Biochemist: The surface this minibinder is to cover is a patch of helices and adjoining loops on a carboxymuconolactone decarboxylase-like domain-containing protein from Methanosarcinales.

The target sequence is: MDMLERLKETNELVKQLHKEYPELTGALTELYKKTGAEGALPKKTKLITLIALAVASKCEWCIAYHVKRALEAGVTKDEMVEACYLTALVFGTSSWMARFVIFI

The 75-residue binder starts as: SMRELKRRLLGIDLSSPRAIERVLDDYAREVGDIEEFSDDFFDAVLDMLDKGEMSKAEARLAMRVFMEVHSRHAQ

Here is the predicted structure of the unmutated complex.
């Protein structure tokens, strides 16, 4: 199972949710927009934080989605790897290796 | 554009890491914008997978090469 398959599945689900649940999905999209806006944290810092949260939660779809967004913002592989080691410090390594191996 | 990157990828041996790297590196240099490069890459590969123009193995190789090229251009 790899990042591209998870990303495709995520994109299809979000598209379906916009169609079937426009008000609830719209509210979620607005939350993403507002939290992603320029603020006290730089955009790259927010995206790296979201990768760490996705890895800690063991959500492969969340990882794929946030890794793509981070790459678009210029976050490097080394920056993402460091964030994953921080999750290993707090949450252990077993799920981290299985979820983030796409970069190795 | 995604169409232009896809056109270049269809013209090479997708089992060759070096061929993929040359295309991706040239494209990234030409567009200059890391967001545009990344968007075009993901759009092209997902489209080629959907249409059977790229195998899963070829896509995994392209993704690995993309990560290396992206690292050089994201600085």
């Amino acid at each position: 199972m790899d990042m591209l398959e998870r990303l495709k599945e995520t994109n299809e689900l979000v598209k379906q949710l916009h169609k079937e649940y426009p008000e609830l999905t719209g509210a979620l999209t607005e939350l993403y927009k507002k939290t992603g806006a320029e603020g006290a944290l730089p955009k790259k810092t927010k995206l790296i934080t979201l990768i760490a949260l996705a890895v800690a939660s063991k959500c492969e779809w969340c990882i794929a989605y946030h890794v793509k967004r981070a790459l678009e913002a210029g976050v490097t592989k080394d920056e993402m790897v460091e964030a994953c080691y921080l999750t290993a410090l707090v949450f252990g390594t077993s799920s981290w290796m299985a979820r983030f191996v796409i970069f190795i | 554009s995604m169409r232009e990157l896809k056109r270049r990828l269809l013209g090479i041996d997708l089992s060759s890491p070096r061929a993929i790297e040359r295309v991706l590196d040239d494209y990234a240099r030409e567009v200059g914008d890391i967001e545009e490069f990344s968007d075009d890459f993901f759009d092209a590969v997902l489209d080629m997978l959907d249409k059977g123009e790229m195998s899963k193995a070829e896509a995994r190789l392209a993704m690995r090469v993309f990560m290396e090229v992206h690292s050089r251009h994201a600085q």

Structural biologist: That patch mixes leucines and methionines with charged side chains. All the structures here, and every verdict on whether a change helps, hurts or preserves binding, are computed rather than measured. Each candidate is compared with the parent sequence, meaning the best design so far.

Biochemist: The first change is H70W, in the binder's helix 4. Does it show enhanced predicted affinity over the parent sequence?

Structural biologist: The starting binder cannot be placed reliably on the target, so H70 has no contacts to describe. With tryptophan, predicted affinity is diminished. The placement stays uncertain, which leaves no structural explanation, and histidine stays.

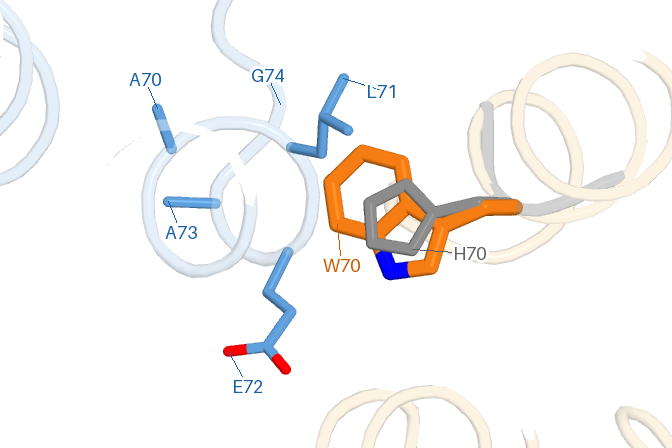
H70W near target residues A70 to G74, with the old binder laid onto the new pose, the old side chain in gray, the new one in orange and the target's residues in blue. Dashes in these pictures mark polar contacts in a single prediction; a bond that most other predictions lack is treated as absent in the text.

Biochemist: Next door is S71D, where the serine likewise has no dependable contacts. Is it a predicted upgrade for binding?

Structural biologist: Yes, it is a predicted upgrade. The binder now takes a defined position, with its D71 resting against target T76 and hydrogen bonding to the backbone of target K77. The target passes from loop to helix there, and an exposed backbone NH would be a plausible partner for a carboxylate. S71D joins the parent sequence.

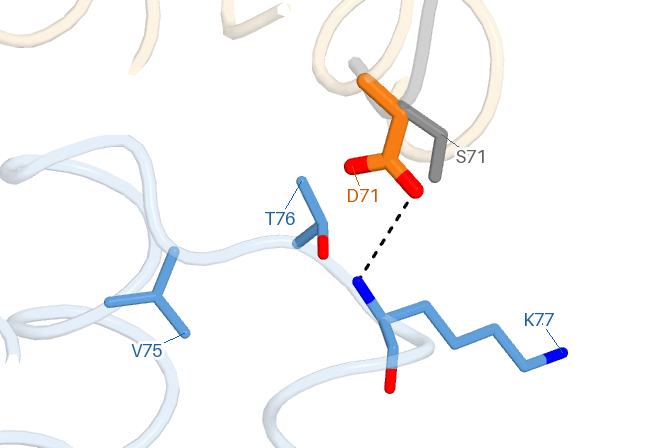
S71D with target residues V75, T76 and K77.

Biochemist: In helix 3, binder L46 lies against target L4 and L7. Is the L46R version expected to be a better binder?

Structural biologist: No, it is predicted to be a far poorer one, and it no longer settles convincingly on the target. The likely trouble is that arginine brings a charge against leucines, which cannot compensate for the water it must shed.

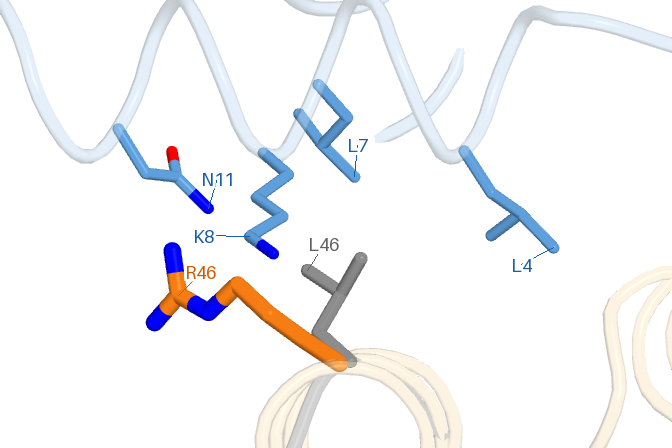
L46R laid onto the earlier design's pose, with target residues L4, L7, K8 and N11.

Biochemist: Binder S38, also in helix 3, hydrogen bonds to the backbone of target L71 and touches target E72. Does S38V enhance the modelled affinity?

Structural biologist: Yes, the modelled affinity is greatly enhanced. Valine gives up the hydrogen bond and nestles against both L71 and E72. Elsewhere, binder K56 now meets target M1, and binder E35 comes near the similarly charged target E72. I infer that a compact nonpolar group fits this spot better than a hydroxyl does. The parent sequence now carries S38V/S71D.

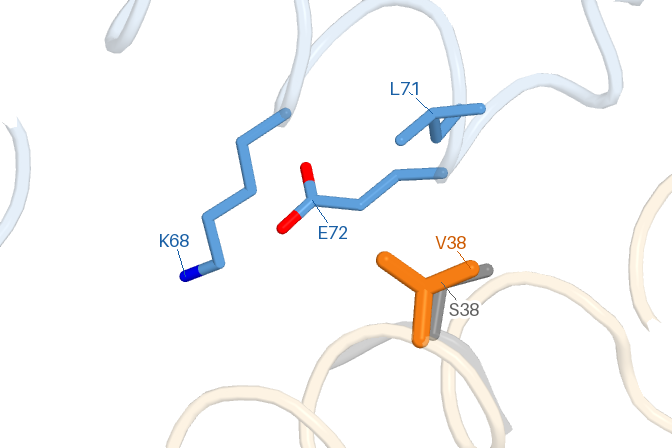
S38V with target residues K68, L71 and E72.

Biochemist: Binder E68, in helix 4, has no lasting contact with the target. Is the charge reversal E68R an upgrade?

Structural biologist: No, it is computed to be a sideways move. Arginine finds no steady partner either, which probably explains the indifference. The contact between binder K56 and target M1 disappears at no evident cost. The change is not kept.

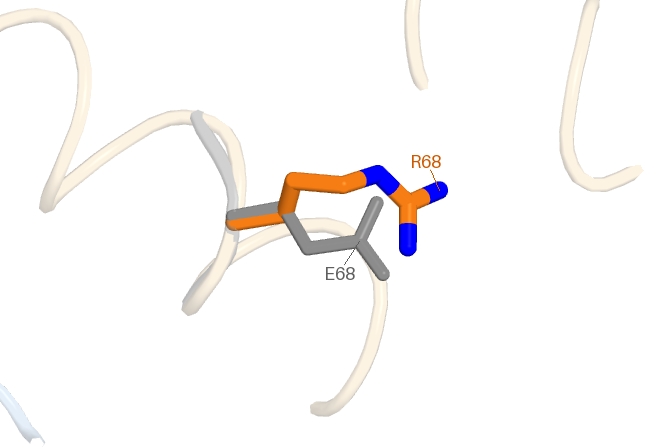
E68R, with no target residue close enough to be drawn.

Biochemist: Binder D40, in helix 3, also lacks a regular partner on the target. Does D40N make a better binder?

Structural biologist: No, candidate and parent sequence are predicted to be on par. Asparagine does not engage the target either, so the charge here seems to matter little. Aspartate stays.

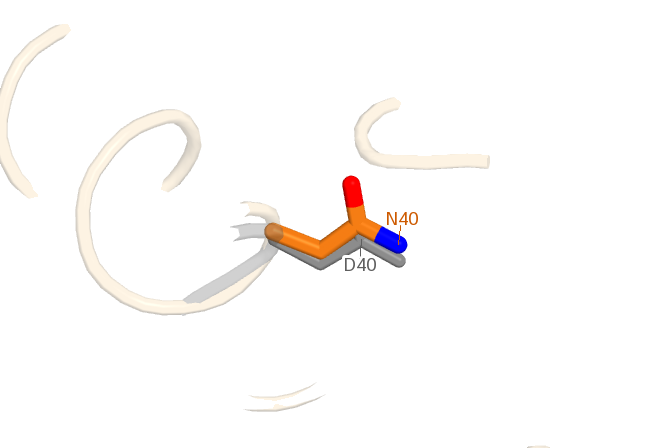
D40N, with no target residue near enough to show.

Biochemist: What about L61Q, replacing a helix 4 leucine that makes no consistent target contact? Is affinity enhanced?

Structural biologist: No, predicted affinity is comparable, presumably because glutamine also stays out of the interface. Binder L49 picks up target L4, and binder K56 trades target M1 for a salt bridge with target E5, but these shifts bring no net benefit. The parent sequence stands.

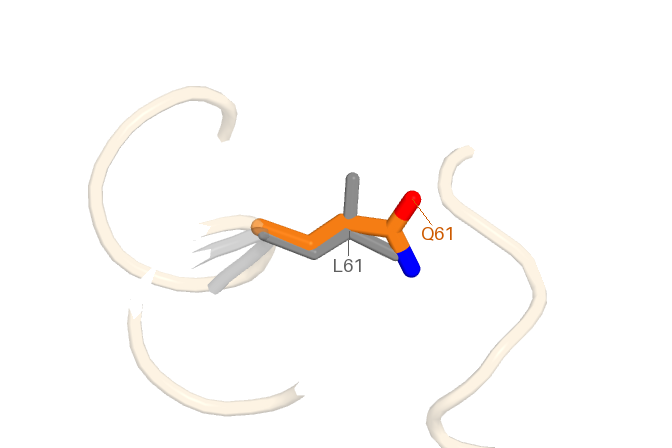
L61Q, with no target residue within drawing distance.

Biochemist: Back to binder V38, which sits against target L71 and E72. Is V38F an upgrade?

Structural biologist: No, it is a large predicted downgrade, and the binder's position becomes uncertain. Phenylalanine is nonpolar too, so the likely problem is a ring too bulky for the space that valine fills. Valine stays.

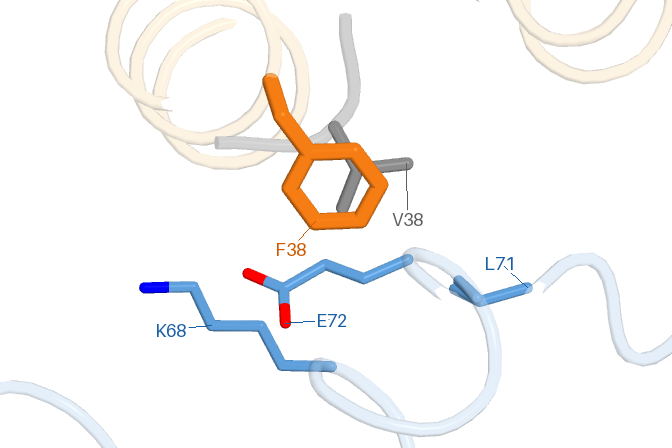
V38F with target residues K68, L71 and E72.

Biochemist: In the current parent sequence, binder H70 touches target L71 and G74 and hydrogen bonds to the L71 backbone. Is the H70L version a better binder?

Structural biologist: No, it is expected to bind far more poorly. Leucine keeps the contact with L71 but loses G74 and the hydrogen bond. Other helix 4 contacts go too: binder K56 with target M1, binder M67 with target K77, and the packing of binder D71 against target T76. Histidine's modest size and polar ring may together help seat this helix, and it is retained.

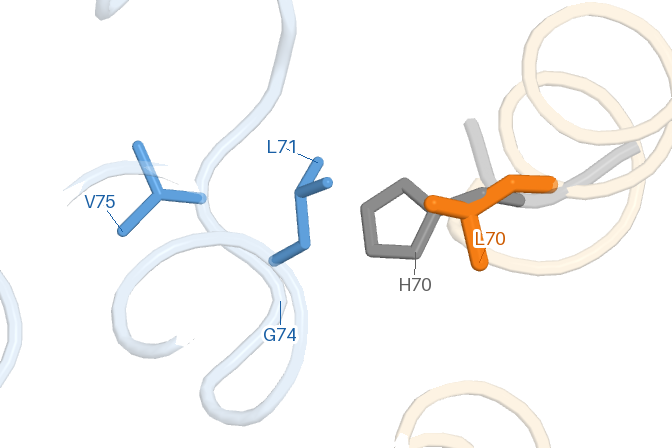
H70L with target residues L71, G74 and V75.

Biochemist: Binder K56, in helix 4, leans on target M1. Does K56R show enhanced affinity?

Structural biologist: No, computed affinity is sharply diminished. Arginine keeps the positive charge and still touches M1, so the contacts do not explain the drop. Lysine stays.

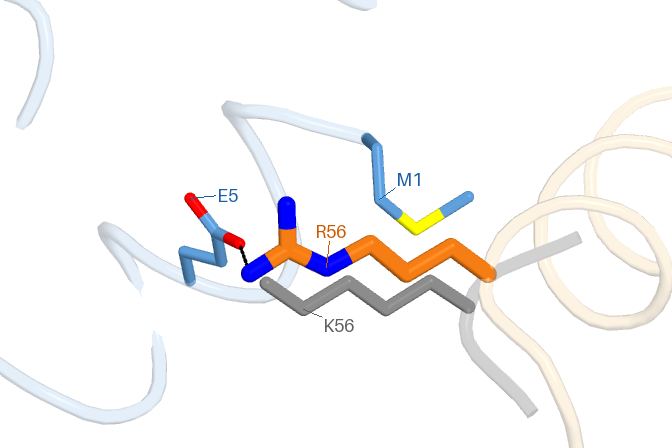
K56R with target residues M1 and E5.

Biochemist: Binder E35, in helix 3, touches target E72, putting negative charges close together. Is E35A an upgrade?

Structural biologist: No, the prediction is a sideways move. Alanine still touches E72 without the charge conflict, and binder K56 gains a salt bridge to target E5. Perhaps water already screens the repulsion, leaving little to gain. The change is not carried forward.

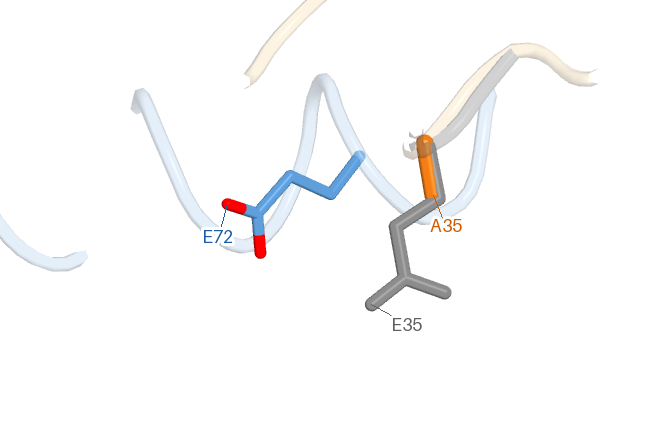
E35A with target residue E72.

Biochemist: Its helix 3 neighbour, binder I34, rests on target G74. Does I34L give a better binder?

Structural biologist: No, the two are modelled as on par. Leucine only grazes target L71, E72 and G74, which suggests that the exact fit of this side chain contributes little. Isoleucine stays.

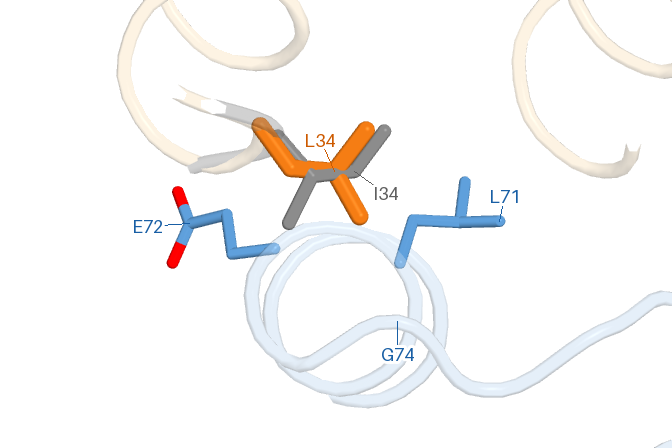
I34L with target residues L71, E72 and G74.

Biochemist: Further along helix 3, binder D50 forms a salt bridge with target K8. Does D50E enhance affinity?

Structural biologist: No, expected affinity is comparable. The longer glutamate merely brushes K8, while binder K56 gains a salt bridge with target E5. Either the original bridge is worth little or the new one offsets its loss. The parent sequence is unchanged.

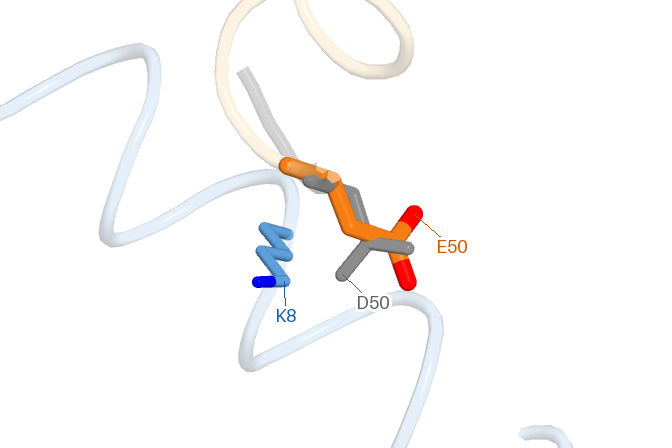
D50E with target residue K8.

Biochemist: Binder M2, in helix 1, has no persistent contact with the target. Is M2W an upgrade?

Structural biologist: No, it is a sideways move for predicted binding, probably because tryptophan gets no hold on the target either. As with L61Q, binder L49 meets target L4 and binder K56 switches from target M1 to a salt bridge with target E5. Methionine stays.

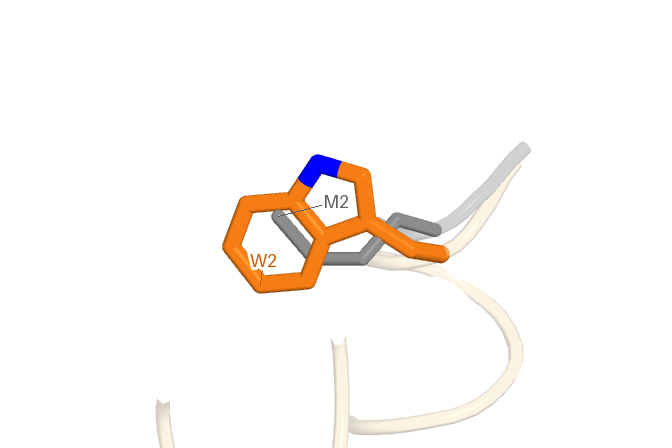
M2W, with no target residue close enough to appear.

Biochemist: Binder F42, in helix 3, touches target M3, L4, L7, K68 and L71. Is the F42V version a better binder?

Structural biologist: No, it is predicted to be poorer. Valine reaches only K68. The aromatic ring apparently spans nonpolar surface from separate stretches of the target chain, which a short side chain cannot do. Phenylalanine is kept.

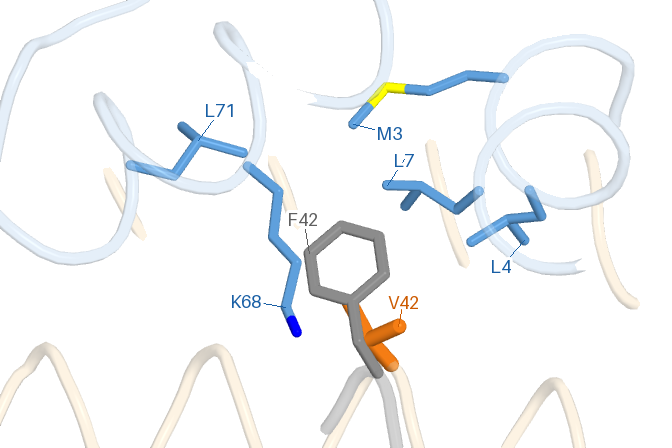
F42V with target residues M3, L4, L7, K68 and L71.

Biochemist: V38R replaces the binder valine lying against target L71 and E72. Does it show enhanced affinity?

Structural biologist: No, predicted affinity is greatly diminished, and no reliable placement remains. Arginine might in principle pair with target E72, but like phenylalanine it is probably too large for this spot. Valine stays.

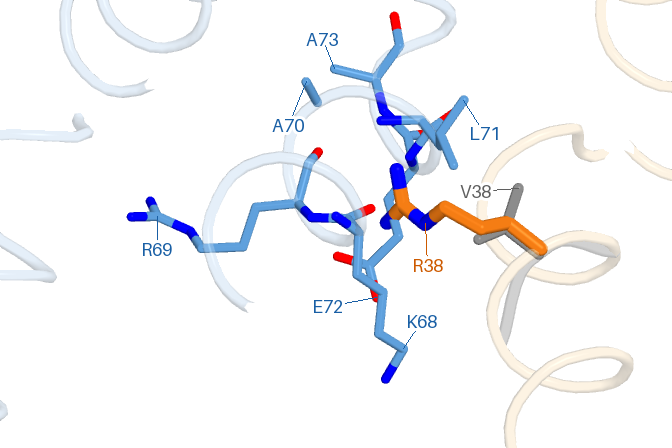
V38R laid onto the earlier design's pose, with target residues K68 to A73.

Biochemist: Which design comes out best overall?

Structural biologist: The one carrying S38V/S71D. It is predicted to bind far better than the start, and its interface is modelled with confidence.

Its sequence is: SMRELKRRLLGIDLSSPRAIERVLDDYAREVGDIEEFVDDFFDAVLDMLDKGEMSKAEARLAMRVFMEVHDRHAQ

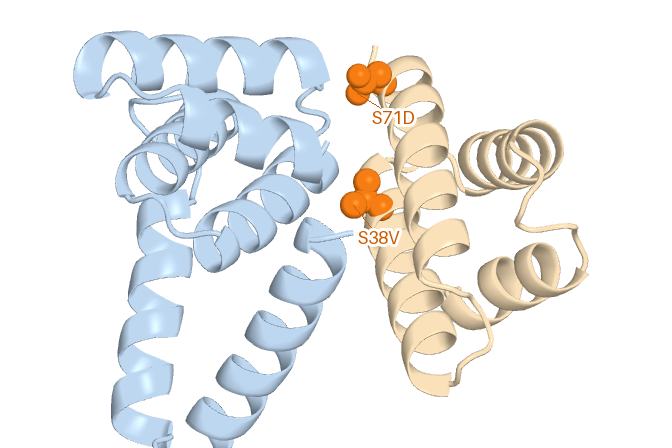
The whole final complex, with the target in pale blue, the binder in pale orange and the side chains changed by S38V/S71D as orange spheres.

Biochemist: So what does this target want from a binder?

Structural biologist: The predictions favor a nonpolar centre supplied by binder helices 3 and 4. That means a large hydrophobic side chain like F42 reaching from target L4 and L7 across to L71, an aliphatic L46 against target L4 and L7, and a compact V38 against target L71 and E72. Binder V45, M63 and M67 add packing, and binder D39 forms a salt bridge with target K68, though no candidate tests those positions.

They also favor polar side chains that hydrogen bond to the target's backbone: binder H70 to target L71, and binder D71 to target K77. Lysine is preferred to arginine at binder position 56, for unclear reasons.

On the binder, the changes to avoid are bulk at 38, a small side chain at 42, arginine at 46, and leucine or tryptophan at 70. The changes tried at 34, 35 and 50, and at positions without steady target contact, leave predicted binding about where it is.